Target: Steroid Delta-isomerase, from bacteria.

Target sequence: MPTSADMKAVMTRYAALVSAGDAEAVVALYADNATIEDPVGAPIQSGREAIVKFYQGACASGVKIKVLSGPYGSFGNSAAMTAEVLVDVPGQGPTRIELIEVMEFDAQGKISAMRAYWAQEDMKPA

Starting minibinder sequence: MKKLTEEQRKLVEEFKNFLEEVKKKGGLNPKEYFRFYFFYILFMETIGSEFPEDDEFLKEFERLAQKLEQGENPKEVAEAMIKLLEKLLEQ

This is the structural model for those sequences.
């Protein structure tokens, strides 16, 4: 089981790897059967094929993630952080989203679920 | 469903224009997949949320979106999605 420090380190690495455009390294942080719900309420992306497509797309689009607070660990298998995401949104162009990102981890320390909390009103011109 | 606002109409037109490019190319590369993902989320949250729960238009749009995401018959699926969006614009 991952420690609280292990989970925090994975979230910090995640933000850095996405920002570096290293989709392959980001995907390697995930379990094969993991899920992504981004934003919470959108269709859940499930399994390796979907996760690969998601991060190949994000990295090809130049998404940048800056940790604003945390990461925060727990006594369980979940950790969270607040982050600033820079992304090019259709119809808006360069956009800044301030969000909360929550991850669950499996026994091997892989991300088993990722949920991002943001809505349309959180999208600001960058 | 009530009449589209000016902002909703702009989103639908841009989504349609994007799908026209997908139809021409016959698929989605990684960057286009990410753009499709954002168009779909924005459409569902700002327009789809105003549809009745069991609306047939929305069910069909969701079914086609899943097929396009999976790469099934991308030209035909994009064309079908374009036609649905055109119906919204005709209001």
């Amino acid at each position: 089981m991952p420690t609280s420090a292990d989970m925090k380190a994975v979230m910090t690495r995640y933000a850095a790897l996405v920002s570096a455009g290293d989709a392959e390294a980001v995907v390697a942080l995930y379990a094969d059967n993991a899920t992504i719900e981004d934003p919470v309420g959108a269709p859940i992306q499930s399994g390796r094929e979907a996760i690969v497509k998601f991060y190949q797309g994000a990295c090809a689009s130049g998404v940048k993630i800056k940790v604003l607070s945390g990461p925060y660990g727990s006594f369980g298998n979940s950790a969270a952080m607040t982050a600033e995401v820079l992304v090019d949104v259709p119809g808006q162009g360069p956009t800044r989203i301030e969000l909360i990102e929550v991850m669950e981890f499996d026994a091997q320390g892989k991300i088993s679920a990722m949920r991002a909390y943001w809505a349309q009103e959180d999208m600001k011109p960058a | 469903m009530k009449k589209l606002t000016e902002e909703q109409r702009k989103l639908v037109e841009e989504f349609k224009n994007f799908l026209e490019e997908v139809k021409k190319k016959g698929g989605l590369n990684p960057k286009e997949y990410f753009r499709f993902y954002f168009f779909y989320i924005l459409f569902m949250e700002t327009i789809g949320s105003e549809f009745p729960e069991d609306d047939e238009f929305l069910k069909e749009f969701e079914r086609l979106a899943q097929k396009l995401e999976q790469g099934e018959n991308p030209k035909e699926v994009a064309e079908a999605m374009i036609k649905l969006l055109e119906k919204l614009l005709e209001q």

All structures and binding effects described here are computed predictions, and none has been measured.

## Mutant 1: I41V

Applied to the starting binder, which serves as the first reference, I41V is predicted to be detrimental to binding. Binder I41, in helix 2, rests against target loop residues P39 and A42. Valine, shorter by one carbon, reaches only P39, so the loss probably reflects reduced nonpolar contact. The reference is unchanged.

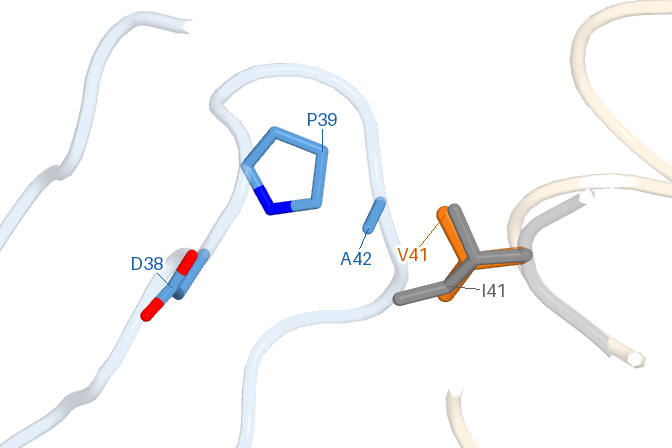
I41V near target D38, P39 and A42, with the old side chain gray, the new one orange and target residues blue, as in all close-ups. Throughout, dashed lines are the polar contacts of just the one model drawn; the text follows the consensus of the predictions, so the two can differ.

## Mutant 2: K31A+I41M+L42R

For K31A+I41M+L42R, the predicted effect on binding is strongly unfavorable. In the reference, binder K31 grazes target G57, A60 and S61, I41 meets target P39 and A42, and L42 lies against target M123. The mutant cannot be placed reliably and is dropped. A charge at the nonpolar M123 contact may be costly, but the substitutions are not separable.

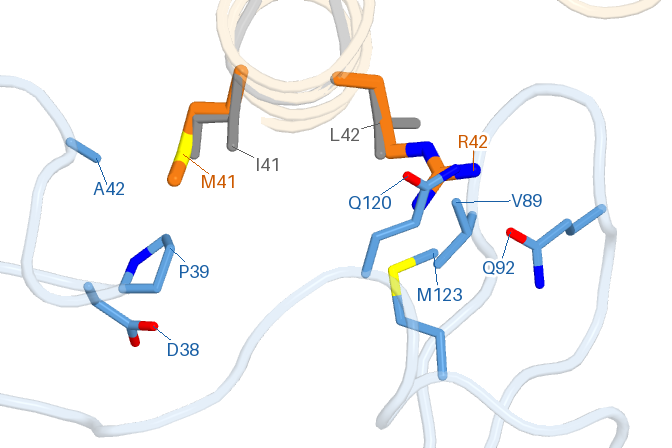
I41M and L42R, with target residues including P39, A42 and M123.

## Mutant 3: P30T

Predicted affinity for the P30T mutant falls sharply. Binder P30 sits in helix 2 against target Q56, whereas the threonine mutant has no dependable bound structure. Proline's ring may supply both a compact contact and a useful backbone restraint, and it is retained.

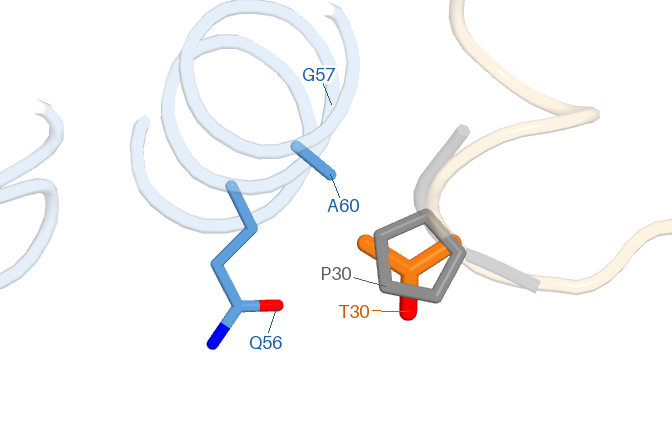
P30T beside target Q56, G57 and A60.

## Mutant 4: K31F+R35K+E69Y

Together, K31F+R35K+E69Y are predicted to be highly detrimental to binding. Binder K31 originally skims the target helix at G57, A60 and S61, R35 contacts target P90, and E69, in helix 3, has a backbone hydrogen bond with target K53. The mutant's placement is too uncertain to identify a cause, and the reference stands.

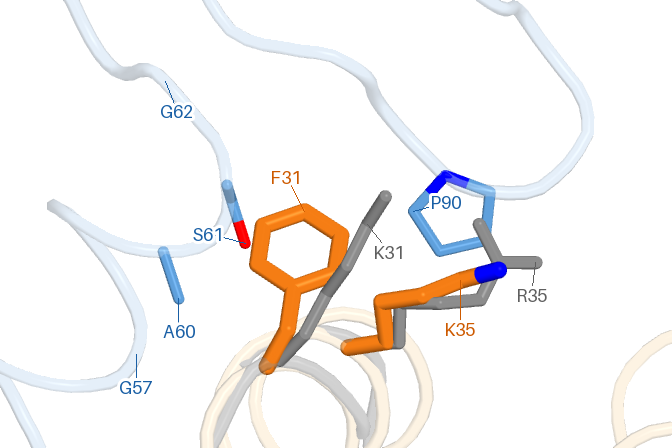
K31F and R35K, with target residues including A60, S61 and P90.

## Mutant 5: F34M

F34M is favorable for predicted binding and becomes the reference. Binder F34 contacts target F54, G57, A58, S61 and V63, and methionine keeps only G57, A58 and S61. Meanwhile, binder I41 trades target P39 for W118. The narrower footprint does not itself explain the gain, although a flexible chain may settle against this helix more easily than a rigid ring.

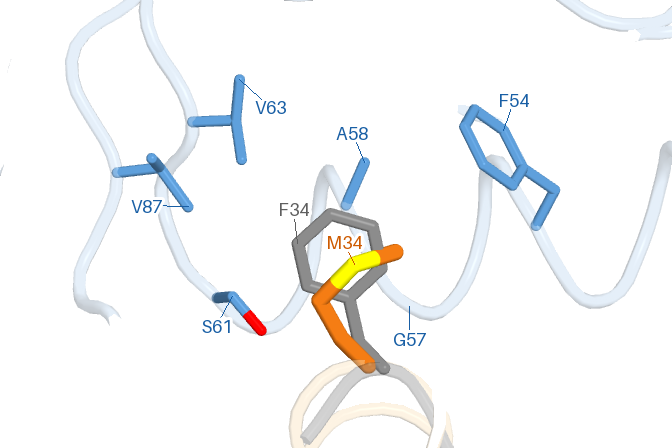
F34M among target residues including F54, G57, A58 and S61.

## Mutant 6: Y33K

With Y33K, predicted affinity drops steeply. The ring of binder Y33 lies against target K53. Lysine removes that flat surface and would bring like charges together, either of which could explain why no reliable complex emerges. The F34M design remains the reference.

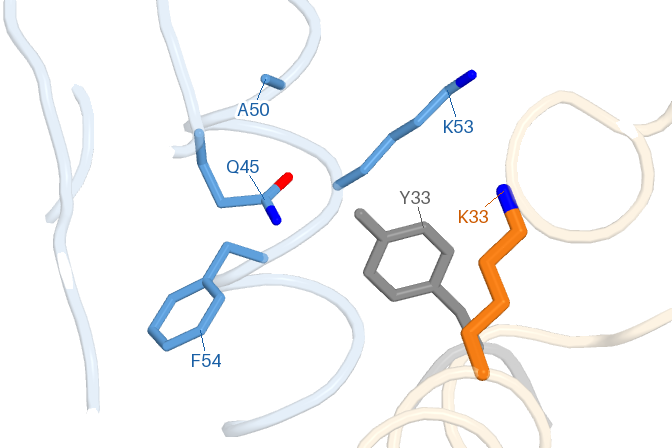
Y33K near target Q45, A50, K53 and F54.

## Mutant 7: K31T

In this binder, K31T is expected to be very damaging to binding and is not kept. Binder K31 makes only glancing contact with target A60 and S61, yet the mutant's bound position is unresolved. Such light contact does not account for the effect, though β-branched threonine may suit helix 2 less well than lysine.

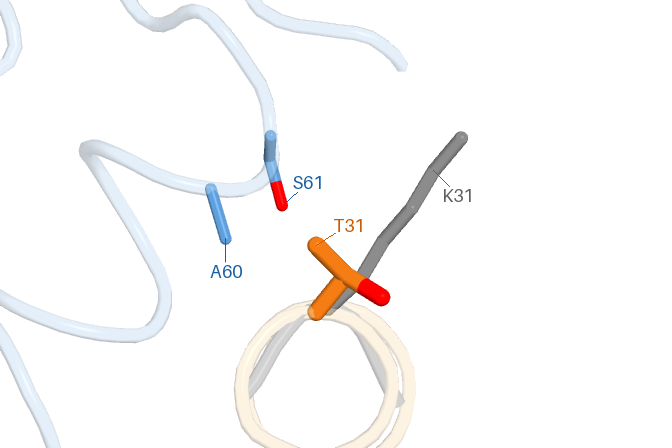
K31T beside target A60 and S61.

## Mutant 8: P30L+Y37R

The computed effect of P30L+Y37R is strongly unfavorable. In the reference, binder P30 meets target Q56, while Y37 hydrogen-bonds to the backbone of target D38 and lies against Q45 and F54. The mutant lacks a credible binding geometry and is discarded. Losing either the proline or the aromatic ring could be responsible.

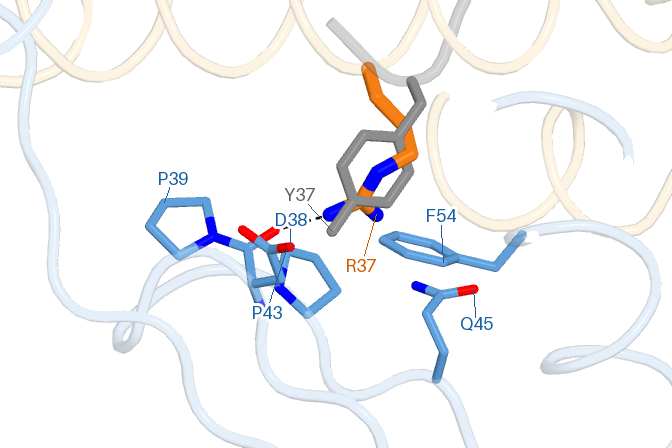
Y37R among target residues including D38, Q45 and F54.

## Mutant 9: Y33W+E69F

Predicted affinity for Y33W+E69F goes up, and both substitutions enter the reference. Binder W33 keeps tyrosine's contact with target K53 and extends to F54, which binder M34 now also touches. Binder F69 preserves the backbone hydrogen bond to target K53. The larger indole plausibly improves packing around F54, but neither substitution is tested alone.

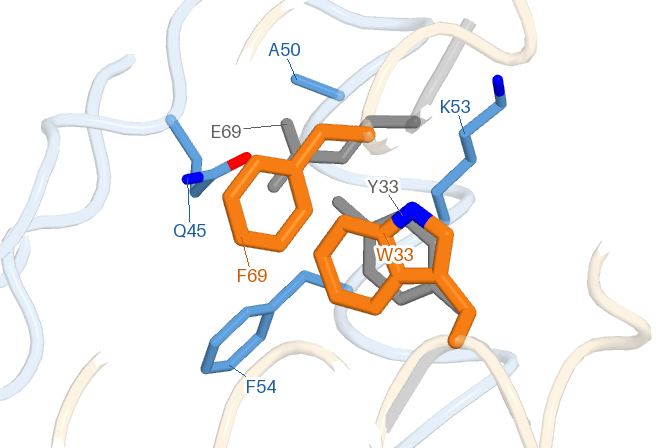
Y33W and E69F, with target Q45, A50, K53 and F54.

## Mutant 10: F69V

Applied to the new reference, F69V is predicted to weaken binding, so F69 stays. The backbone hydrogen bond from binder position 69 to target K53 survives. However, binder M34 loses target F54, and binder Q70 loses its own backbone bond to K53. Phenylalanine may therefore act indirectly, by supporting the arrangement of the binder's helices.

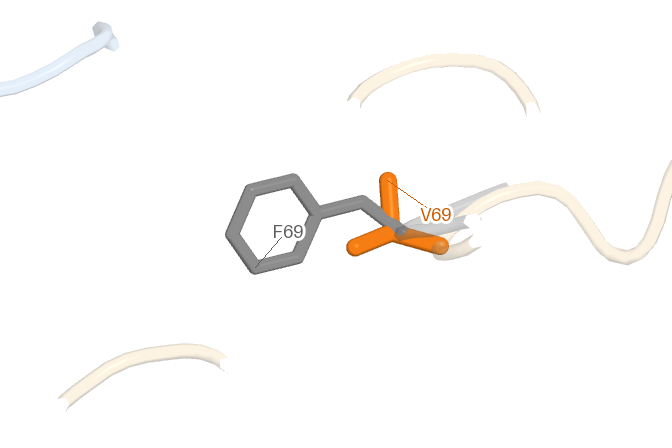
F69V, with no target residue close enough to be drawn.

## Mutant 11: K31A+Y37P+Y40E

K31A+Y37P+Y40E is highly unfavorable in the prediction and is rejected. Binder K31 had brushed target A60 and S61, Y37 had engaged the target's D38 backbone and F54, and Y40 had covered target P43. No trustworthy complex is obtained. Proline within helix 2 and the removal of aromatic surface are both plausible causes.

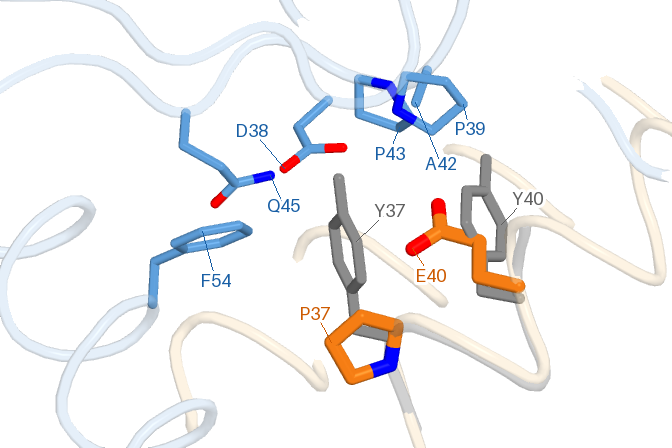
Y37P and Y40E, with target residues including D38, P43 and F54.

## Mutant 12: M34L

Predicted affinity for M34L goes down sharply, and methionine is retained. Binder M34 spans target F54, G57 and A58, whereas leucine touches only G57. Both side chains are hydrophobic, which points to shape: branched leucine apparently cannot follow the target helix as the longer, unbranched methionine does.

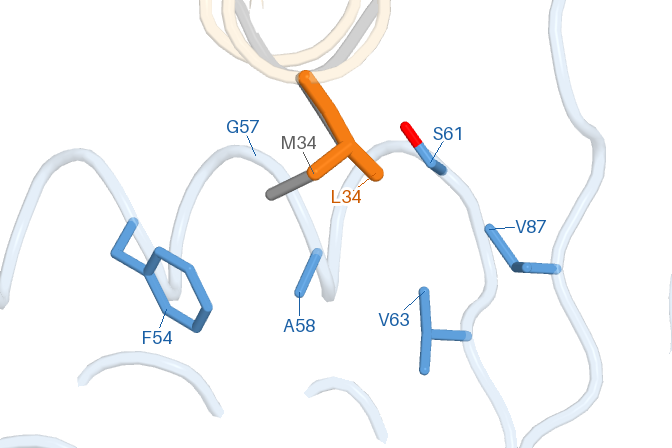
M34L near target residues including F54, G57 and A58.

## Mutant 13: E14N+M34Q+Y37Q

Combined, E14N+M34Q+Y37Q are predicted to impair binding and are not adopted. In helix 1, binder N14 loses glutamate's marginal contact with target G91. Binder Q34 keeps target G57 and hydrogen-bonds to S61, but gives up F54 and A58. Binder Q37 preserves tyrosine's D38 backbone bond and F54 contact, while I41 shifts from target W118 to P39. The new polar contact may not repay the lost nonpolar packing.

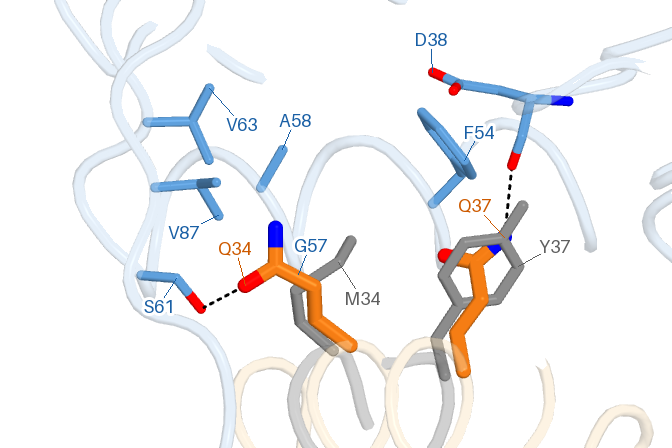
M34Q and Y37Q, with target residues including D38, F54, G57 and S61.

## Mutant 14: R35D

For R35D, the modelled effect on binding is favorable, and this mutant becomes the reference. Binder position 35 lies against target P90 both before and after the substitution. The side chain shortens and its charge reverses, but the contacts offer no explanation for the gain.

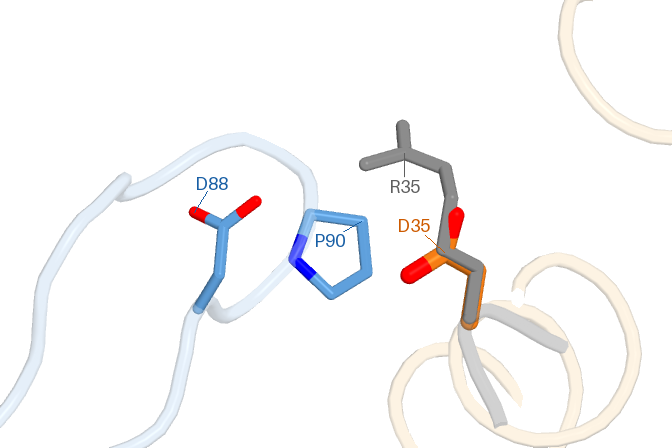
R35D beside target D88 and P90.

## Mutant 15: E6P+T46N+G71E

Predicted affinity rises with E6P+T46N+G71E, and all three are carried forward. Binder position 6, in helix 1, has no persistent target contact either way. Binder N46 turns threonine's faint contact with target Q120 into a hydrogen bond. In a binder loop, E71 forms a salt bridge with target K53, which glycine only grazed. These polar interactions plausibly outweigh the loss of binder F38's contact with target W118 and binder Q70's backbone bond to K53, though no substitution can be credited individually.

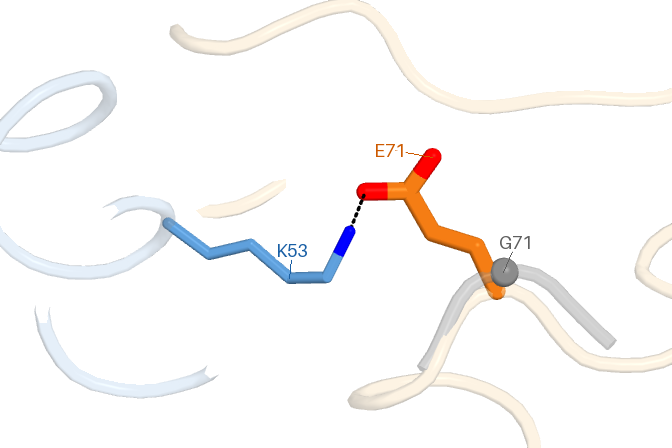
G71E beside target K53.

## Mutant 16: P30T+W33Q

In this background, P30T+W33Q is predicted to be severely detrimental to binding, and the reference is kept. Binder T30 retains target Q56 and adds A60, but Q33 only skims target K53, where tryptophan covered Q45, K53 and F54. Binder Y37 loses packing against target D38 and Q45, and the E71 salt bridge breaks, while I41 gains target P39. Removing the indole likely contributes, although P30T alone was also strongly unfavorable in the starting design.

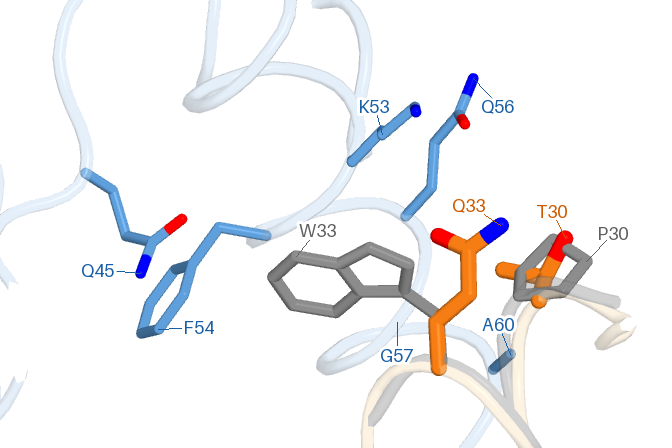
P30T and W33Q, with target residues including Q45, K53, F54 and Q56.

## Mutant 17: Q66N

Q66N has essentially no effect on predicted binding and is not adopted. Binder Q66, in helix 3, just reaches target P43, while the shorter asparagine makes no lasting contact. This peripheral interaction appears to contribute little.

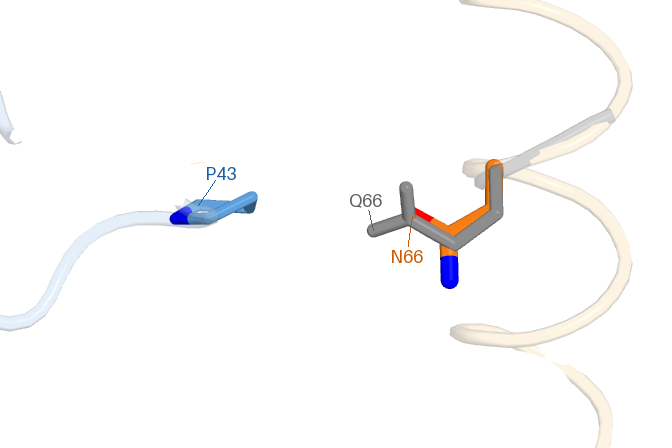
Q66N near target P43.

## Mutant 18: W33Q+D35I+Y37L

Predicted affinity for W33Q+D35I+Y37L decreases markedly, leaving the reference unchanged. Binder Q33 again keeps only a trace of contact with target K53, while I35 meets target P90 as aspartate did. Binder L37 loses the backbone hydrogen bond to target D38 and merely grazes D38, A42 and F54. Binder M34 leaves target F54, and binder K31 loses a salt bridge with target D88. Binder F38, I41 and F69 gain contacts with target W118, P39 and P43, respectively, but these apparently cannot replace the aromatic packing around F54.

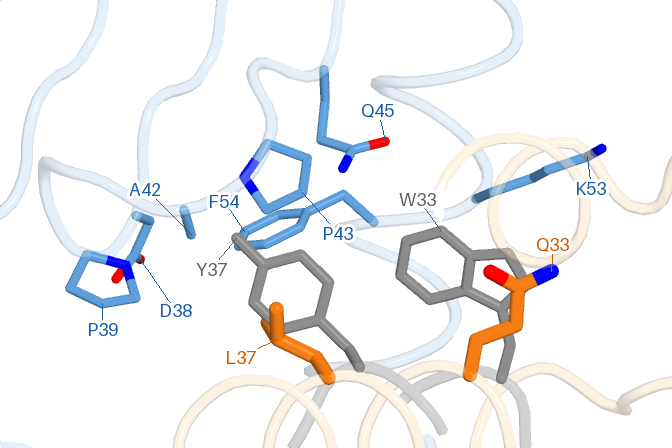
W33Q and Y37L, with target residues including D38, Q45, K53 and F54.

## Final design

The best design overall is mutant 15, which carries E6P+Y33W+F34M+R35D+T46N+E69F+G71E. It is predicted to bind far better than the starting design, and its interface is modelled with confidence.

Final sequence: MKKLTPEQRKLVEEFKNFLEEVKKKGGLNPKEWMDFYFFYILFMENIGSEFPEDDEFLKEFERLAQKLFQEENPKEVAEAMIKLLEKLLEQ

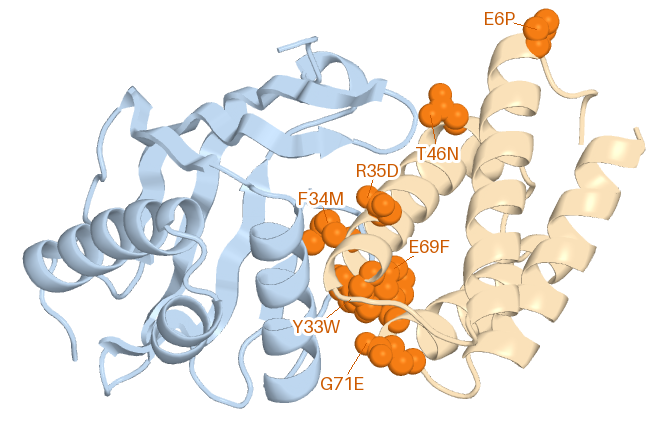
The final complex, with the target pale blue, the binder pale orange and side chains that differ from the start as orange spheres.

## What the predictions favor against this target

Binder helix 2 carries most of the interface, with W33, M34 and Y37 converging on target F54. The predictions favor a large aromatic residue at 33 and a flexible, unbranched hydrophobic one at 34. At 37, they favor a side chain that both packs and hydrogen-bonds to the target's D38 backbone, as tyrosine does.

Nonpolar contacts extend this core. Binder F38 meets target V87, V89, P90 and M123, binder F39 and Y40 cover target P90 and P43, and binder I41 meets target W118. Of these positions, only 41 is varied alone, with isoleucine preferred to valine. Binder P30, aspartate rather than arginine at 35, and phenylalanine rather than valine at 69 are also favored.

Polar partners complete the final model: binder K31 with target D88, N46 with target Q120, and E71 with target K53.

The predictions argue against lysine at 33, leucine at 34, and threonine at 30 or 31. Glutamine at 33 or 34 and replacements of Y37 also fare poorly, although they appear only alongside other substitutions.